The target was a putative pterin-4-alpha-carbinolamine dehydratase from Rhodospirillales.

Target sequence: MTPQAPTMQELAGKTCEPCRGGIPPMDRAMASSYLVQVPGWALKEDPDRIERDFKFPDFVQAQAFANQVGDLCEAEGHHAEIRFGWGHCSVAFWTHKIRGLHENDFVMAAKVNGLAEAPSVPASVGTSPPPYVQGA

Starting minibinder sequence: GNTYRDGDLEVEKDPERKVFTLRYRDEDGRYVDVPQEIPESDLLESSVIIAFLARENGEERILRYRLRRTGEDSVRIERVDQ

In silico complex, binder last:
Amino acid sequence: MTPQAPTMQELAGKTCEPCRGGIPPMDRAMASSYLVQVPGWALKEDPDRIERDFKFPDFVQAQAFANQVGDLCEAEGHHAEIRFGWGHCSVAFWTHKIRGLHENDFVMAAKVNGLAEAPSVPASVGTSPPPYVQGA
Amino acid sequence: GNTYRDGDLEVEKDPERKVFTLRYRDEDGRYVDVPQEIPESDLLESSVIIAFLARENGEERILRYRLRRTGEDSVRIERVDQ
Repeated sequence: MTPQAPTMQELAGKTCEPCRGGIPPMDRAMASSYLVQVPGWALKEDPDRIERDFKFPDFVQAQAFANQVGDLCEAEGHHAEIRFGWGHCSVAFWTHKIRGLHENDFVMAAKVNGLAEAPSVPASVGTSPPPYVQGA
Repeated sequence: GNTYRDGDLEVEKDPERKVFTLRYRDEDGRYVDVPQEIPESDLLESSVIIAFLARENGEERILRYRLRRTGEDSVRIERVDQ
């Protein structure tokens, strides 16, 4: 039995920790153990990064999702490369300071999966949260 | 065709959605869906590595495969043991 990476629920509940430079990135074995915990994500090389493409019916919904991911990245202080167009939004994470993968990248992937499971709100719907939502 | 296989991993091209979908045939002969969908564009200039849990020889293991484009309409699937 391989040492267990945190589950998707555990990852989604974590806060991104600042990454100290000067440490090596995750090796492929460790990255694979995390990757199985974030369904839908795959690894790309040079640099090692994780990516997932999300499908939508049109441009507006893809754009709305990209904005939700952007808001999440700002809240966590860990940022994706985001590309979207008609019907899709691709999200990629990696840690620049170590030129590869860190647990933070998988924390973010888990949180993004959580966004994808909830219906997105189109970008043209109001700019502030509903009155009953805390912290707005 | 639209299906590529290496051992027990089967990769199917969905030309309408422009993705590859994947399934793995376990040791009991049952297909298990692999949760990744790989855009065709992801293989244009690089390879993609997937990882998933499956039973092999009575043990649950993390299986890893690399997908890479080997021609205009061909994909190579390679098991990565590590």

All structures and binding outcomes below were computed, and none was measured in an assay.

## Mutant 1: E37V+D42S

Binder loop residue E37 had no steady contact with the target. D42, in the binder's first helix, formed a salt bridge with target K44 but also lay near the like charge of target E51. With the starting design as the incumbent (the best design so far), the predicted outcome for E37V+D42S was a wash, and the pair was set aside. V37 made no steady contact either, while S42 formed a backbone hydrogen bond to target K44. Removing the acid may have cost an attraction and relieved a repulsion in similar measure.

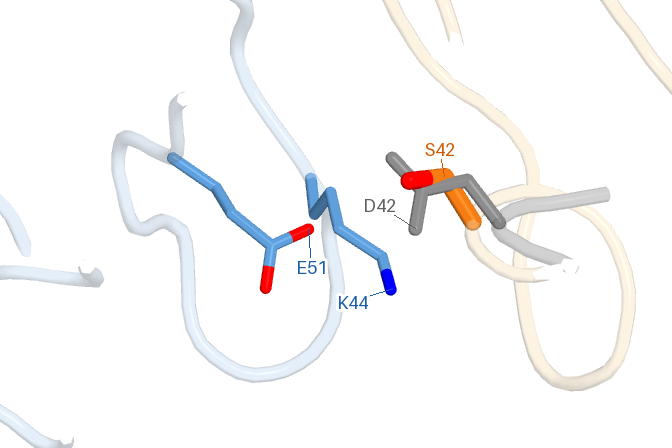
D42S beside target K44 and E51, with the old side chain in gray, the new one in orange and target residues in blue. Here and below, any dashes link polar atoms that lie close in one sampled model; the description keeps to bonds found in a majority of the models.

## Mutant 2: I49K

I49, on binder strand 5, rested against target L43 and E45 and shared a backbone hydrogen bond with L43. Applied to the incumbent, I49K strongly disfavored predicted binding. The mutant could not be placed on the target with confidence, so its contacts were unknown. A long, charged side chain was probably a poor replacement for a branched hydrocarbon where the two backbones met.

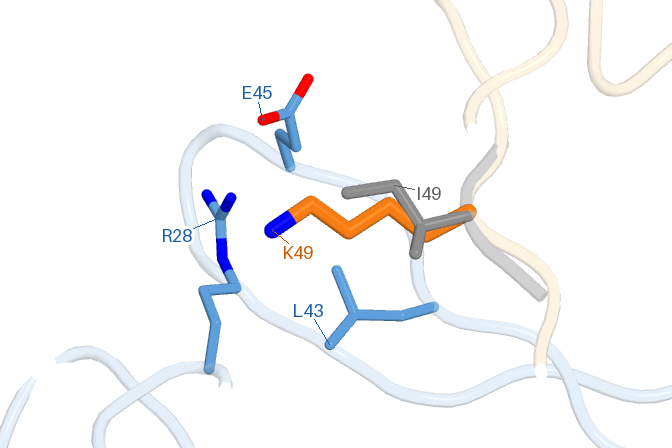
I49K superimposed on the earlier design's pose, with target R28, L43 and E45.

## Mutant 3: R64S

R64, on binder strand 6, lay against S32 in a target helix. As a result of R64S, predicted affinity increased, and this mutant became the incumbent. S64 only grazed target S32, so the gain came with less contact at this position. One possible reason was that a bulky, flexible cation had been costly to hold against a helix that also carried target R28.

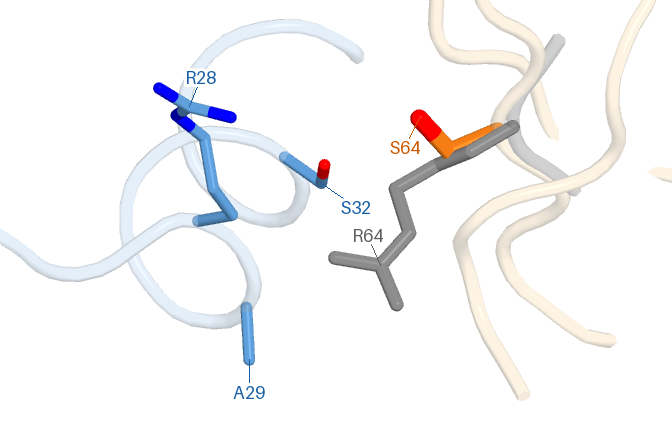
R64S with target R28, A29 and S32.

## Mutant 4: R61Y

R61, also on binder strand 6, made only glancing contact with the target's N-terminal M1. The predicted outcome for R61Y, relative to the new incumbent, was a loss. Y61 remained just as marginal to target M1, and binder P35 gained a backbone hydrogen bond with target G40. These contacts did not explain the decline.

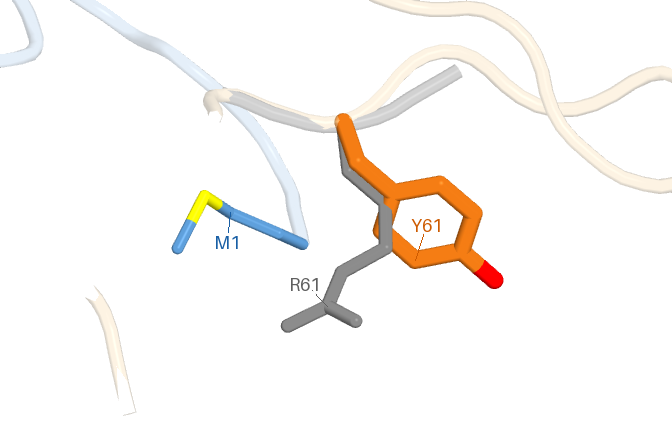
R61Y with target M1.

## Mutant 5: E60M

The neighboring binder residue, E60, likewise only brushed target M1. Applied to the incumbent, E60M disfavored binding in the prediction. M60 formed a backbone hydrogen bond with target M1, but chain ends are often mobile, and a bond to one may have been worth little. The contacts gave no clear cause for the loss.

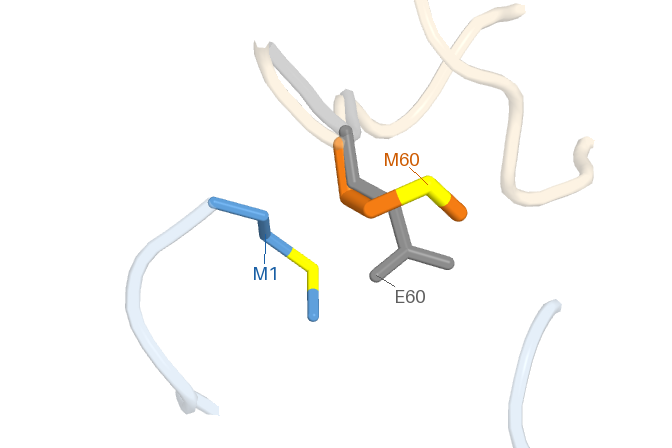
E60M with target M1.

## Mutant 6: E60S

The same binder glutamate, at the fringe of target M1, was changed to serine. With E60S, predicted affinity held, and the incumbent was retained. S60 had no steady target contact, while binder V80 came to rest against target R28. The acid was evidently dispensable, which suggested that the preceding loss arose from adding methionine rather than from removing the charge.

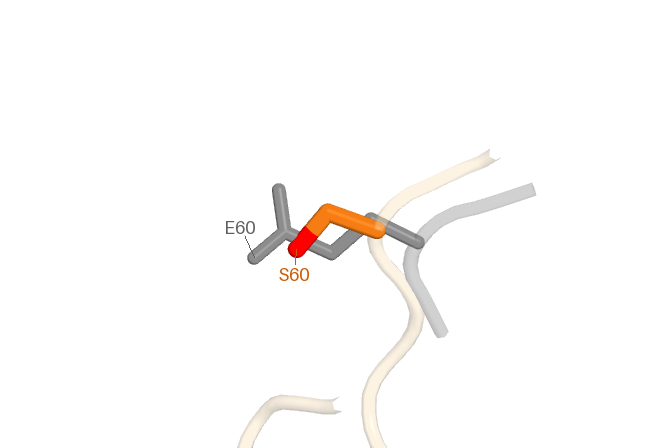
E60S, with no target residue close enough to be drawn.

## Mutant 7: P35G+R66Q

Binder loop residue P35 sat against target P39. R66, on binder strand 6, lay along target E45 and formed a salt bridge with it, although the like charge of target R28 was close. The computed outcome for P35G+R66Q was a loss against the incumbent. G35 only skimmed target P39 and G40, and Q66 kept little contact with target E45. The missing proline ring, a looser loop or the broken salt bridge could each have contributed, and their effects were not separated.

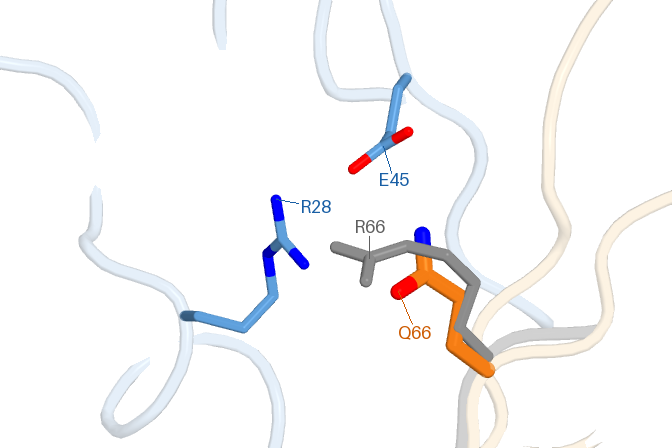
R66Q with target R28 and E45.

## Mutant 8: V48A+I49R

On binder strand 5, V48 lightly touched target A42, L43 and K44. I49 fitted against target R28, L43 and E45, with its backbone bonded to L43. Applied to the incumbent, V48A+I49R strongly disfavored predicted binding.

A48 retained only slight contact with target L43. R49 kept the backbone bond and gained a salt bridge with target E45, but it also placed a positive charge against target R28, while binder R66 no longer lay near that arginine. Together with I49K, this suggested that position 49 tolerated cations poorly even with an acid in reach, although a contribution from V48A could not be excluded.

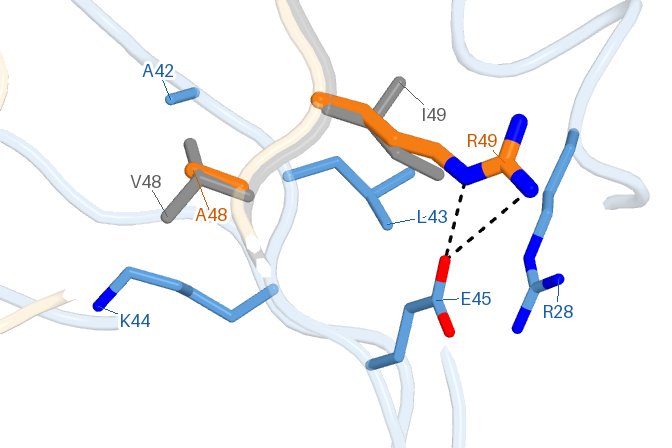
V48A+I49R with target R28, A42, L43, K44 and E45.

## Mutant 9: Q36V+D42S

Binder loop residue Q36 lay against target G40 and hydrogen-bonded to the backbone of target W41. Binder D42 still paired with target K44, close to target E51. As a result of Q36V+D42S, predicted affinity increased, and both substitutions joined R64S in the incumbent.

V36 kept the contact with target G40 without the bond to W41, and S42 only brushed target K44 and E51. Binder P35 gained a backbone hydrogen bond with target G40, and binder E45 gained a salt bridge with target R83. A compact, β-branched valine may have helped the loop settle, and serine removed an acid from beside target E51. D42S had been part of a neutral pair in mutant 1, but neither substitution was tested alone, so the gain belonged to the combination.

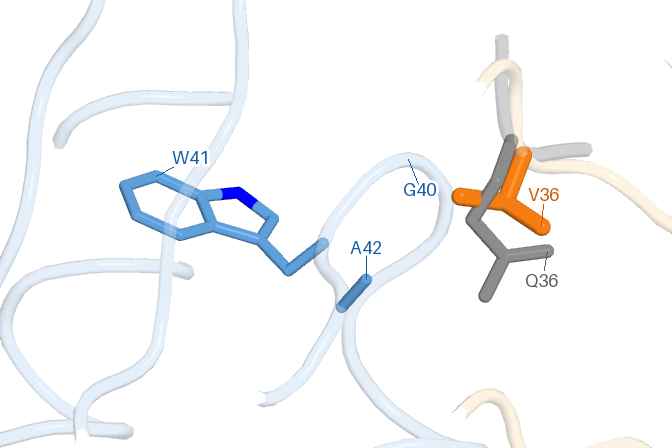
Q36V with target G40, W41 and A42.

## Mutant 10: P39S

Binder loop residue P39 rested on target D53. The predicted outcome for P39S, compared with the updated incumbent, was a wash, so it was not carried forward. S39 made only slight contact with target D53. Binder S47 lost its backbone bond and binder R66 its close packing with target E45, whereas binder S42 and V48 engaged target K44 and binder I49 settled against target L43. These exchanges may have balanced one another.

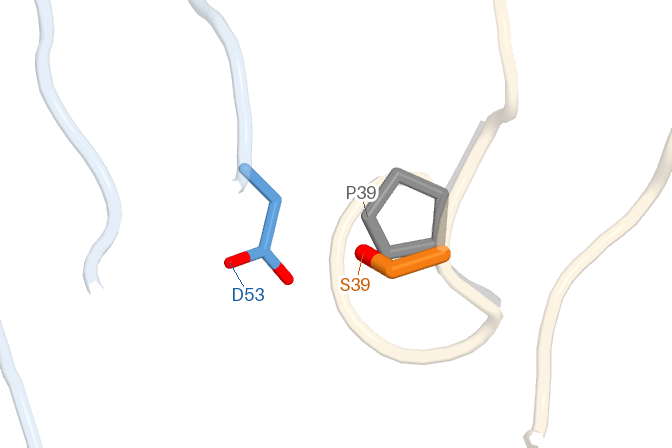
P39S with target D53.

## Mutant 11: S47P

S47, in the binder loop before strand 5, hydrogen-bonded to target E45 through both its backbone and its side chain. Applied to the incumbent, S47P was predicted to be binding-neutral and was not kept. Proline, which has neither an amide hydrogen nor a hydroxyl, lost these bonds and only grazed target L43 and K44. Binder S46 and R66 also lost some packing, but binder S42 and S46 gained hydrogen bonds to target K44, which may have compensated.

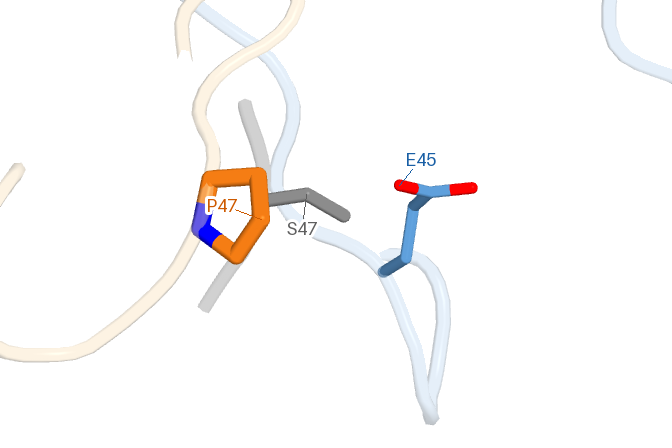
S47P with target E45.

## Mutant 12: E45D

The binder's own E45, in its first helix, formed salt bridges with target K44 and R83 and lay near target E51. With E45D, computed affinity held, and the incumbent stood. The shorter D45 lost both bridges and only skimmed target K44, against which binder S42 now rested. The bridges thus appeared nonessential, perhaps because withdrawing the acid also eased repulsion from target E51.

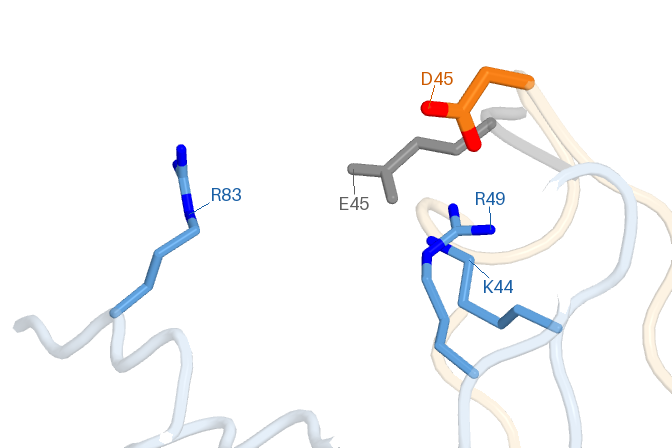
Binder E45D with target K44, R49 and R83.

## Mutant 13: S42E

Binder S42 was in light contact with target K44 and E51. The predicted outcome for S42E, relative to the incumbent, was a loss. E42 lay near target E51 without forming the K44 salt bridge that aspartate had made. Binder I49 gained contact with target L43, but binder E45 lost its bridge to target R83, and binder S46 and S47 lost contacts with target K44 and E45, respectively. Uncompensated repulsion probably disturbed this stretch of the interface.

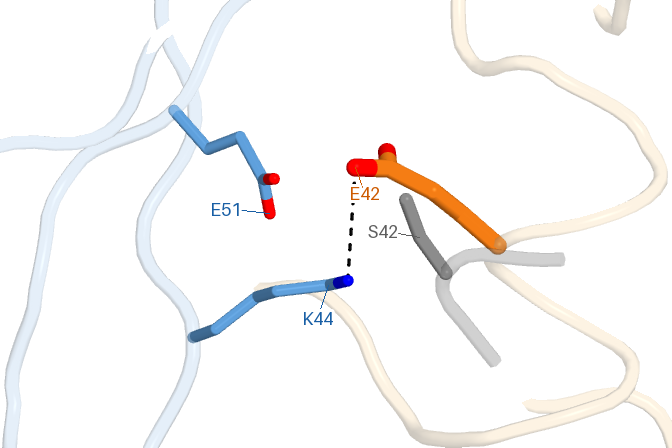
S42E with target K44 and E51.

## Mutant 14: E45I+I62V

Binder E45 bridged target K44 and R83 near target E51, while I62, on binder strand 6, covered S32, S33 and V36 of the target helix. Applied to the incumbent, E45I+I62V strongly disfavored predicted binding. No reliable placement on the target emerged, so new contacts could not be assigned. Isoleucine may have been ill suited to the charged patch, and valine may have covered the helix less fully, but neither substitution could be singled out.

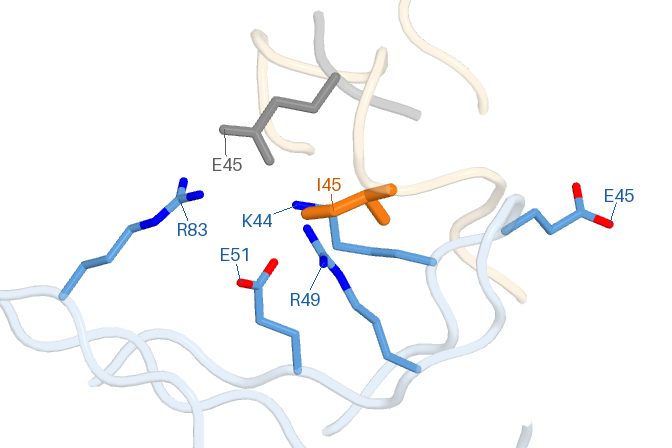
Binder E45I superimposed on the earlier design's pose, with target K44, E45, R49, E51 and R83.

## Mutant 15: S47A

Binder S47, hydrogen-bonded to target E45, was next changed to alanine. With S47A, predicted affinity held, and the incumbent was unchanged. A47 gave up those bonds and only brushed target L43 and K44. Binder V48 and I49 gained packing against target K44 and L43, while binder S46 and R66 lost some. As with proline, neighboring residues seemed able to make up for the serine.

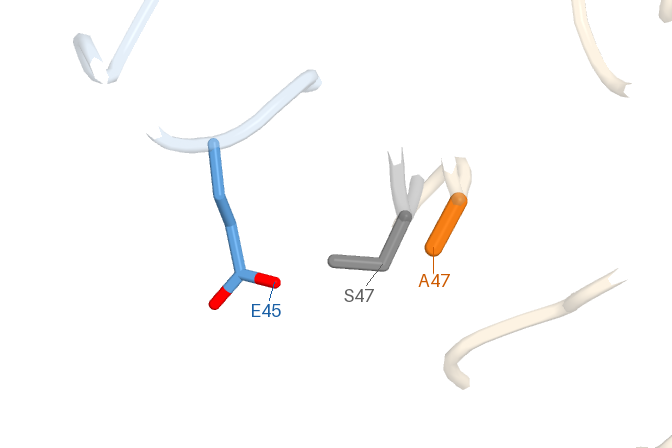
S47A with target E45.

## Mutant 16: I62T

Binder I62, which spanned target S32, S33 and V36, was here changed alone. The computed outcome for I62T was a loss against the incumbent. T62 still met target S32 and V36 but no longer reached S33, and binder I49 gained contact with target L43. Smaller and more polar than isoleucine, threonine probably buried less nonpolar surface against the helix.

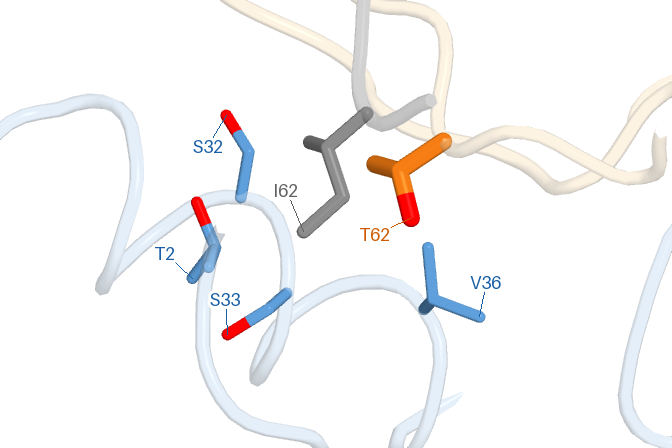
I62T with target T2, S32, S33 and V36.

## Mutant 17: L53Y

L53, on binder strand 5, made only slight contact with target V36 in the incumbent. The substitution L53Y was predicted to be binding-neutral and was not adopted. Y53 lay more fully against target V36 and hydrogen-bonded to target Q37. There was evidently room for an aromatic ring, but the added contacts may have been too exposed to solvent to matter.

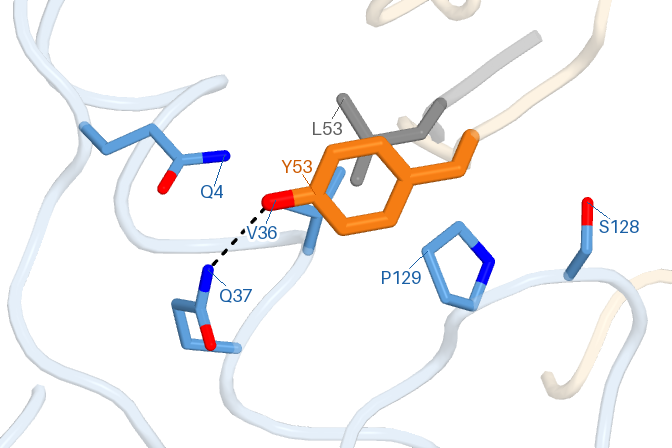
L53Y with target Q4, V36, Q37, S128 and P129.

## Mutant 18: R66K

Binder R66 lay along target E45 and formed a salt bridge with it, near target R28. With R66K, predicted affinity held, and the incumbent was retained. K66 kept the bridge, lay less closely against target E45 and was no longer near target R28. Binder V48 and I49 gained packing with target K44 and L43, while S46, S47 and I49 lost contacts with target K44, E45 and R28, respectively. Either cation appeared adequate to pair with the target's acid.

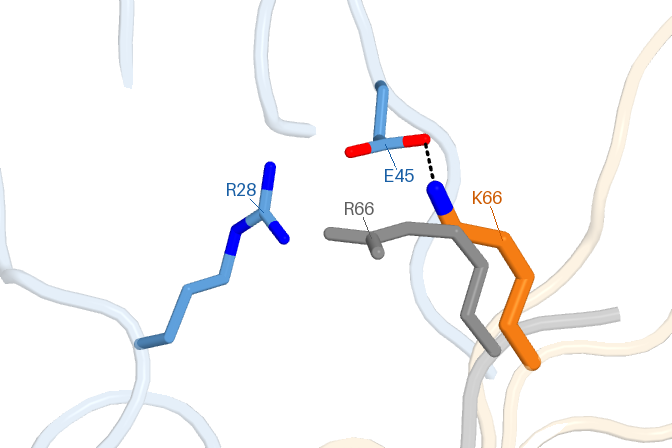
R66K with target R28 and E45.

## Final design

The overall best design was mutant 9, which carried Q36V+D42S+R64S. It was predicted to bind far better than the starting design, and its interface was modelled with confidence.

Final sequence: GNTYRDGDLEVEKDPERKVFTLRYRDEDGRYVDVPVEIPESSLLESSVIIAFLARENGEERILSYRLRRTGEDSVRIERVDQ

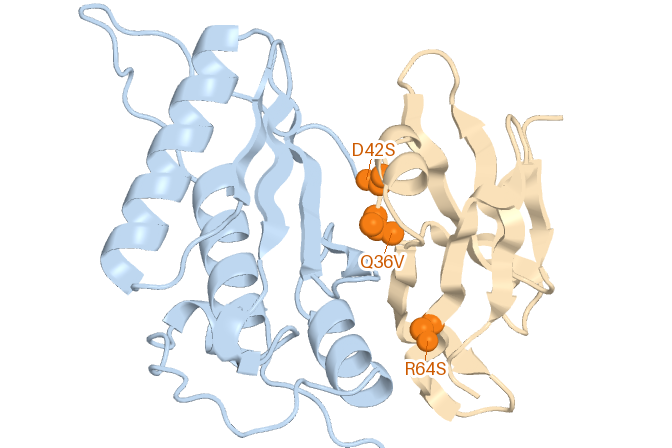
The final complex, with the target in pale blue, the binder in pale orange and the side chains that differ from the start as orange spheres.

## What the predictions favored

The predictions favored a nonpolar center on binder strands 5 and 6. I49 lay against target R28 and E45 with its backbone bonded to target L43, and I62 covered target S32, S33 and V36. Isoleucine was the best residue tried at both positions. A51, which was never varied, sat against target S32 and L35. Nearby, small serine was preferred to arginine at position 64, and either arginine or lysine at position 66 could pair with target E45.

At the edge, the favored arrangement placed binder P35 and V36 against target G40, together with an uncharged serine at position 42 near target K44 and E51. Binder E45 reached target K44 and R83, although aspartate served about as well. Binder positions 39, 47 and 53 tolerated the substitutions tried, and neither adding nor removing a hydrogen bond was a reliable guide to predicted affinity.

The predictions argued against a cation at binder position 49, glutamate at 42, threonine at 62, and methionine at 60 or tyrosine at 61 beside the target's N terminus. They also disfavored the combinations P35G+R66Q and, far more strongly, E45I+I62V.